# Shaping a helical minibinder against a heptose bisphosphate phosphatase

This site posed a mixed chemical problem: positively charged side chains, which are costly to bury without partners, lay close to greasy aromatic rings. The target was D,D-heptose 1,7-bisphosphate phosphatase from Bacillota, and the binder was a 72-residue helical miniprotein. All structures and binding effects described here were computed, and none was measured.

Target sequence: MNIQAVFIDRDGTIGGSDKVIYPGEFELFPYVAESVQLLKKSGILICSFTNQPGISKGESTFQRFETELKDFGFDKIYLCPHQHNEGCICRKPSPAMLENAAKENSLDLKKCVVIGDRWTDMLAADEVGCIKILVKTGSGKETFDKYKNNGFFGRWEEVKPDYVAEDLNEAVKWLMATL

Starting binder: NDDKEEAERRFAELFERLERLAESSAEAEELRRRLEKAFRDFAANPDDPGFLRDLDDDLTQFEDAIAAEAAQ

Structure prediction before any mutation:
């Protein structure tokens, strides 16, 4: 398989905690640098894929997130700066950020991977046919437990991860070995 | 704060809509019970930001489900 891009959530997937942590205080999980290096060596485009409503609240800026993520090794920055009540088209579970990335970088989304810790990541990915990896860091254990225990309903119940990983490092190793 | 207030507003609007739908829909009644439980869990854990994030996902799921029900 020729994976073209990986879309990686920020909060709870590459670092941080169950609290909102803005650039400057946000800490990566210990294994993230290794994971990024594996992807770079394979020529895979590394994209962020994050909802950051703190931007529209004036609590941080797009530029601070962009600088942070580029320093972590991300090639392209996709983020939604809106609060829920703004009625935007980009906030996950909308797939709009994935669709924009595909247009901008000439990607086939069926050859792309989404990695995240929340079900909204799985929904956005499923809508456009991306490969779906759920990580159990951040909110991911709770998300996985809810999935296993029939805690979703309607169209949310119809989505299934392609792989469930303990963390980003396992997720990246799986996709490199399997895809 | 603004995130808690927004979540509370979303809950109140969805709960009112589900109460009306539940008079004629067993599925809406089940959704109402799930929404109420999710909000109680959040309200019982006001210092745990994880519960606010969980409620936000739940509210989004309920909004989707209610929109689908209303479109029938």
């Amino acid at each position: 398989m020729n994976i073209q891009a990986v879309f990686i959530d920020r909060d709870g997937t590459i670092g941080g905690s169950d609290k909102v942590i803005y650039p400057g205080e946000f800490e990566l999980f210990p294994y993230v640098a290794e994971s990024v290096q594996l992807l770079k060596k394979s020529g895979i485009l590394i994209c962020s894929f994050t909802n950051q409503p703190g931007i529209s609240k004036g609590e941080s800026t797009f530029q601070r997130f962009e600088t942070e993520l580029k320093d972590f090794g991300f090639d392209k920055i996709y983020l939604c700066p809106h609060q829920h009540n703004e009625g935007c088209i980009c906030r996950k579970p909308s797939p709009a950020m994935l669709e924009n990335a595909a247009k901008e970088n000439s990607l086939d989304l069926k050859k792309c991977v989404v990695i995240g810790d929340r079900w909204t990541d799985m929904l956005a990915a499923d809508e456009v046919g991306c490969i779906k990896i759920l990580v159990k860091t951040g909110s991911g254990k709770e998300t996985f437990d809810k999935y296993k225990n029939n805690g979703f309903f309607g169209r949310w119940e119809e989505v299934k991860p392609d792989y469930v990983a303990e963390d980003l490092n396992e997720a990246v190793k799986w996709l490199m070995a399997t895809l | 704060n603004d995130d808690k207030e927004e979540a509370e507003r979303r809950f109140a609007e969805l709960f009112e809509r589900l109460e009306r739908l539940a008079e004629s829909s067993a599925e809406a009644e089940e959704l109402r019970r799930r929404l109420e439980k999710a909000f109680r869990d959040f309200a019982a854990n006001p210092d745990d930001p994880g519960f606010l994030r969980d409620l936000d996902d739940d509210l989004t799921q309920f909004e989707d489900a209610i929109a689908a029900e209303a479109a029938q």

In the starting model, the binder's third helix supplied most of the interface. It ran past the target's Arg91, Arg118, Lys146 and Arg155 and over an aromatic patch formed by Phe152, Phe153 and Trp156.

## Gln61Glu + Asp64Asn

Bearing Gln61Glu + Asp64Asn, the binder was predicted to bind much less strongly than the starting design. Its Gln61 had rested on the aromatic patch, while Asp64 paired with target Arg155 and hydrogen-bonded to Trp156. Neutral asparagine cannot form that salt bridge, a possible cause, but the variant gave no reliable pose to inspect.

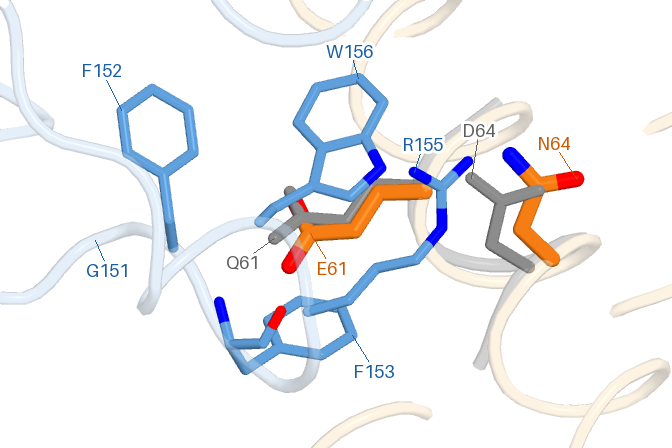
Gln61Glu + Asp64Asn overlaid on the earlier pose near target Phe153, Arg155 and Trp156, with old side chains gray, new ones orange and target residues blue. Each close-up shows one of several predicted models, with close polar atoms joined by dashes; only those that persist from model to model count as bonds in the text.

## Asp3Glu + Gln61Arg

When Asp3Glu + Gln61Arg was introduced into the starting design, the computed verdict was severe impairment, and the binder could not be placed confidently. Asp3, in its first helix, had paired with target Lys57, and glutamate preserved the charge. Arginine at 61 seemed more disruptive, bringing bulk and positive charge near target Lys146.

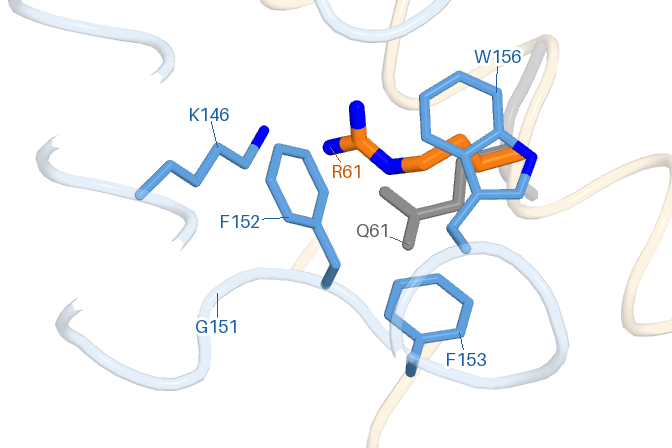
Gln61Arg overlaid on the earlier pose beside target Lys146, Phe152, Phe153 and Trp156.

## Phe39Arg + Gln61Glu

Within the starting binder, Phe39Arg + Gln61Glu greatly increased predicted affinity, giving the best design so far. Glu61 kept glutamine's aromatic packing and its hydrogen bond to the target's Phe153 backbone, and added a salt bridge to Lys146. The same shape with a complementary charge was an attractive explanation, although Arg39, in the second helix, could have helped without steadily touching the target. Glu61 had also appeared in the first trial, so suspicion there shifted toward Asp64Asn.

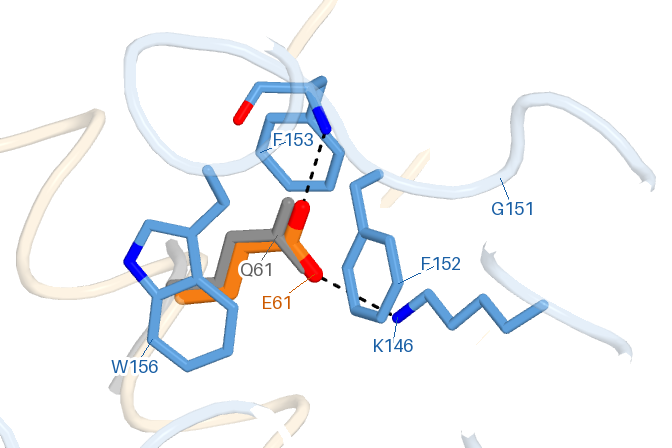
Gln61Glu beside target Lys146, Phe152, Phe153 and Trp156.

## Asp57Pro + Thr60Ser

Following Asp57Pro + Thr60Ser, the modelled complex was far less stable than with the best design so far, and its geometry was uncertain. Binder Asp57 had paired with target Arg118, and Thr60 had packed against Pro93 and Trp156. Proline removed the charge and probably distorted the third helix, while serine lacked threonine's methyl group.

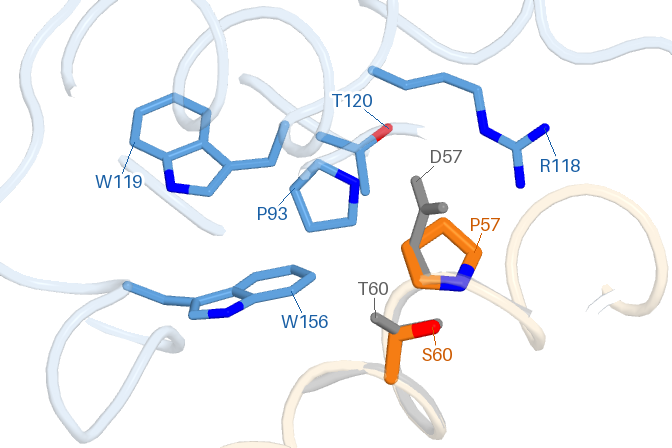
Asp57Pro + Thr60Ser overlaid on the earlier pose near target Pro93, Arg118 and Trp156.

## Leu31Pro + Gly50Asp

In the Leu31Pro + Gly50Asp variant, the binder's predicted hold was much weaker, with no dependable pose. Leu31 had leaned on target Phe153 from the second helix, and Gly50 had grazed target Asp18. A helix-breaking proline and an acid placed beside another acid were both plausible liabilities.

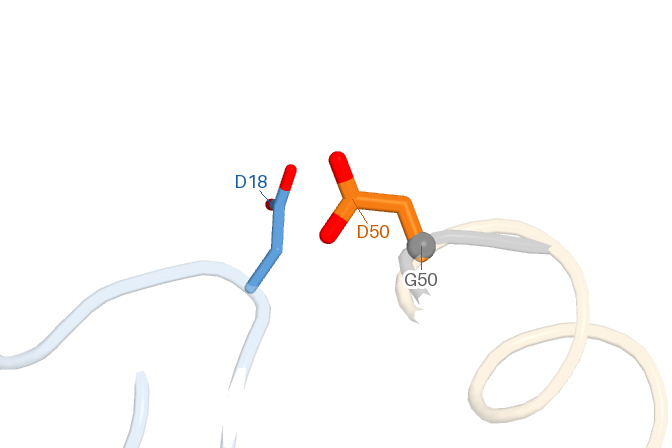
Gly50Asp overlaid on the earlier pose next to target Asp18.

## Asp56Leu + Glu61His

Bearing Asp56Leu + Glu61His, the binder was expected to bind far less strongly. Leu56 gave up aspartate's salt bridges to target Arg91 and Arg118. His61 kept the aromatic packing and backbone hydrogen bond but lost the pairing with Lys146. Binder Arg53 also let go of target Asp18 and Ser139, so the damage could have had several sources.

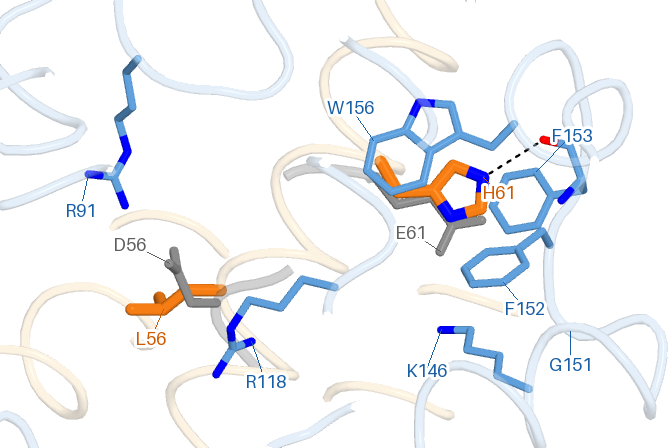
Asp56Leu + Glu61His with target Arg91, Arg118, Lys146 and the aromatic patch.

## Ala38Leu + Asp54Arg

With Ala38Leu + Asp54Arg introduced, the computed verdict was improvement, and this became the best design so far. Binder Asp54 had hydrogen-bonded to target Ser139 but sat near the like-charged Glu142. Arg54 gave up that bond and packed against Glu142, which probably relieved repulsion, though no salt bridge appeared. Leu38 made no lasting target contact, but an indirect contribution remained possible.

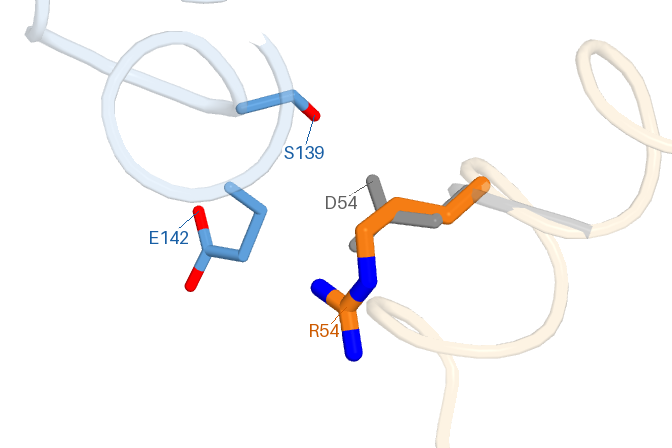
Asp54Arg beside target Ser139 and Glu142.

## Arg34Ile + Phe62Tyr

Within this updated binder, Arg34Ile + Phe62Tyr sharply decreased predicted affinity. Both positions packed against target Phe153 before and after, while binder Ala65 lost touch with that ring and Glu30 reached it. This modest rearrangement did not account for so large a drop.

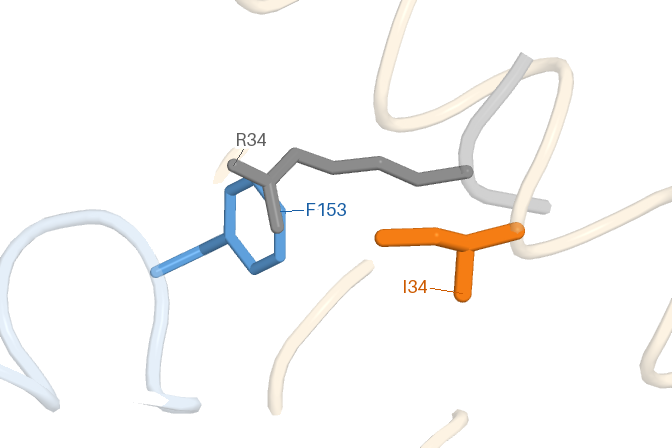
Arg34Ile against target Phe153.

## Gly50Arg + Ala65Met

Following Gly50Arg + Ala65Met, the complex was predicted to be much less stable. The binder shifted, with Arg50 lying against target Lys19 and Ile21, and Met65 meeting Phe152 and Trp156 where alanine had met Phe153. Binder Arg53 lost hydrogen bonds to target Ser17 and Arg118. Larger side chains at these small positions may have levered the helix out of place.

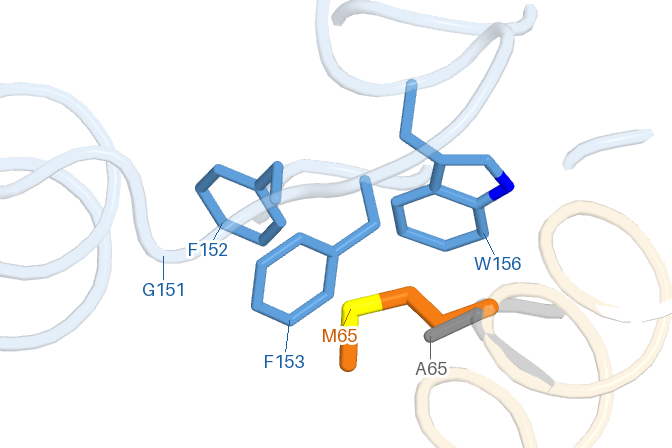
Ala65Met near target Phe152, Phe153 and Trp156, with the old binder overlaid on the new pose.

## Thr60Ser + Glu61Asp

In the Thr60Ser + Glu61Asp variant, the computed hold on the target was far weaker, and no convincing pose emerged. Each substitution removed a carbon from a side chain that had packed on target Trp156. Aspartate kept the charge but may have been too short to reach both Lys146 and the Phe153 backbone.

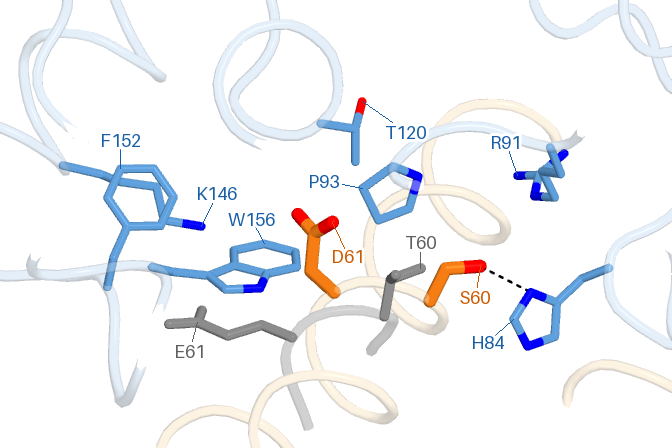
Thr60Ser + Glu61Asp near target Pro93, Lys146, Phe152 and Trp156.

## Arg53Lys + Glu61Phe

Bearing Arg53Lys + Glu61Phe, the binder was predicted to bind much less strongly and had no trustworthy placement. Its Arg53 had paired with target Asp18 and hydrogen-bonded to Ser139 and the Ser17 backbone, a network that lysine's smaller head could struggle to reproduce. Phenylalanine at 61 offered neither a charge for Lys146 nor a side-chain hydrogen bond.

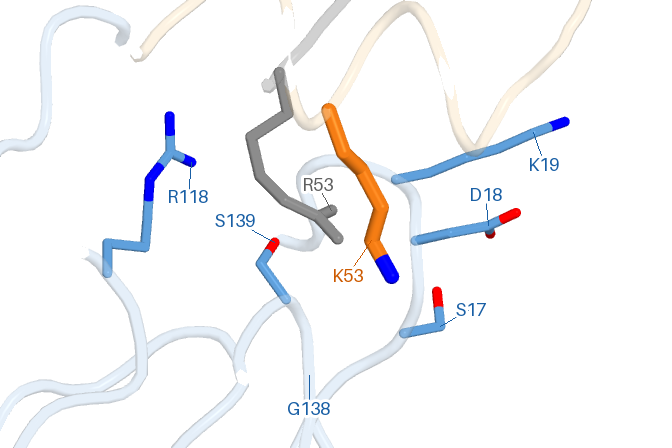
Arg53Lys among target Ser17, Asp18, Arg118 and Ser139.

## Arg34His + Asp56Thr

When Arg34His + Asp56Thr was introduced, the computed verdict was essentially no change, and neither was kept. Binder positions 34 and 31 lost contact with target Phe153, and Thr56 only brushed Arg91 and Arg118. Asp56's salt bridges therefore looked dispensable here, suggesting that the earlier Asp56Leu + Glu61His drop owed more to histidine or to leucine's greasy bulk.

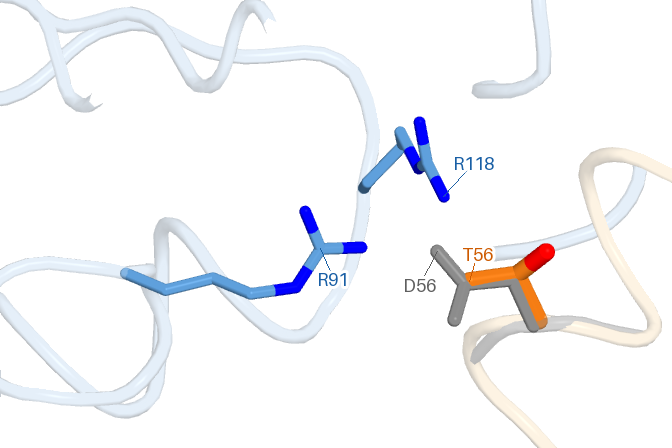
Asp56Thr beside target Arg91 and Arg118.

## Leu31Phe + Glu63Ser

Within the binder, Leu31Phe + Glu63Ser did not appreciably alter predicted affinity, and the pair was not carried forward. Phe31 packed on target Phe153 as leucine had. Ser63 lost glutamate's hydrogen bond to target His84, while binder Glu6 gained packing there. Both positions seemed to allow some latitude.

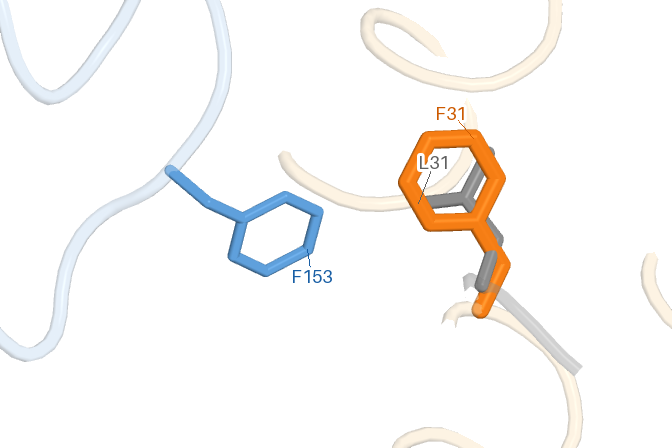
Leu31Phe against target Phe153.

## Arg53Trp + Glu61Ile

Following Arg53Trp + Glu61Ile, the modelled complex was far less stable. Trp53 packed broadly, including against target Asp11, Lys19 and Val20, but lacked arginine's bonds to Ser17 and Asp18. Ile61 still covered the aromatic patch but lost its polar links to Lys146 and Phe153. Binder Asp57 also lost its salt bridge to Arg118. Extra packing apparently could not replace matched polar partners.

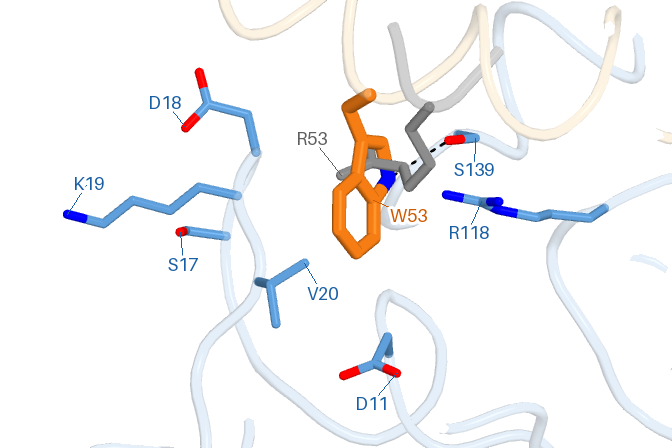
Arg53Trp among target Asp11, Asp18, Lys19, Val20 and Arg118.

## Asp56Phe + Glu63Thr

In the Asp56Phe + Glu63Thr variant, the binder's predicted hold was much weaker, and its pose was unresolved. The original acids had engaged target Arg91, Arg118 and His84. Since variants with Thr56 or Ser63 had been tolerated, losing those contacts seemed an insufficient explanation. Phenylalanine may have crowded the arginines, or branched threonine may have strained the helix.

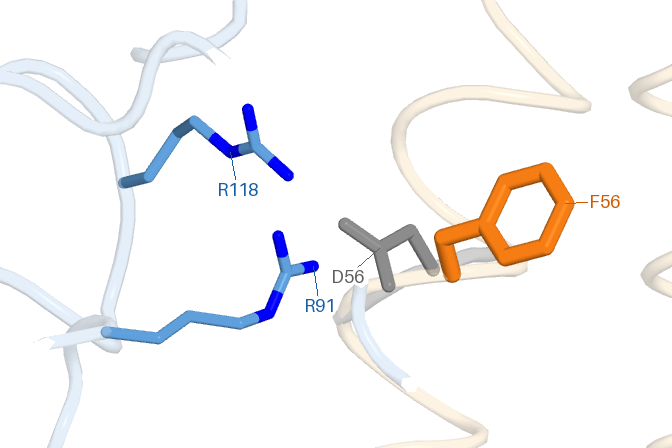
Asp56Phe overlaid on the earlier pose beside target Arg91 and Arg118.

## What the predictions favored

The best design overall carried Ala38Leu + Phe39Arg + Asp54Arg + Gln61Glu. It had a confidently modelled interface and far better predicted binding than the start.

Final binder: NDDKEEAERRFAELFERLERLAESSAEAEELRRRLEKLRRDFAANPDDPGFLRRLDDDLTEFEDAIAAEAAQ

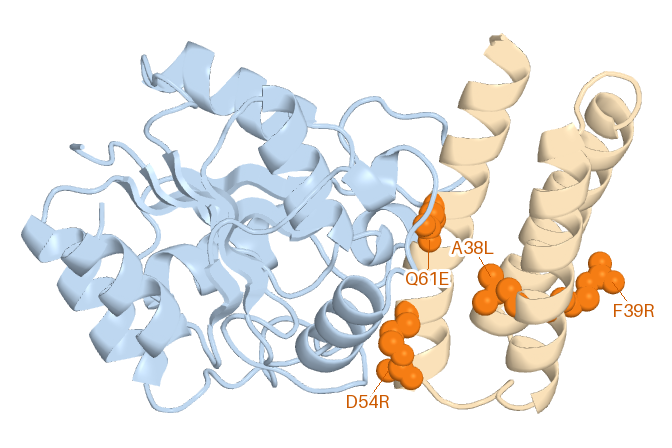
The final complex, with the target pale blue, the binder pale orange and side chains differing from the start as orange spheres.

Because substitutions came in pairs, preferences at single positions remained inferences. The predictions favored an intact third helix presenting glutamate at 61, long enough to lie across the target's aromatic patch and pair with Lys146. Binder acids at 57, 58 and 64 complemented target Arg118, Lys146 and Arg155, while arginines at 53 and 54 suited target Asp18 and Glu142. Close packing came from binder Thr60, Phe62 and Ala65, with Leu31 or Phe31 alongside.

Binder positions 56 and 63 appeared to accept either acids or the small polar replacements Thr56 and Ser63. The predictions argued against helical prolines, bulky hydrophobes at 56, larger residues at 50 or 65, shortening Thr60 or Glu61, and trading the polar networks at 53 and 61 for hydrophobic contact.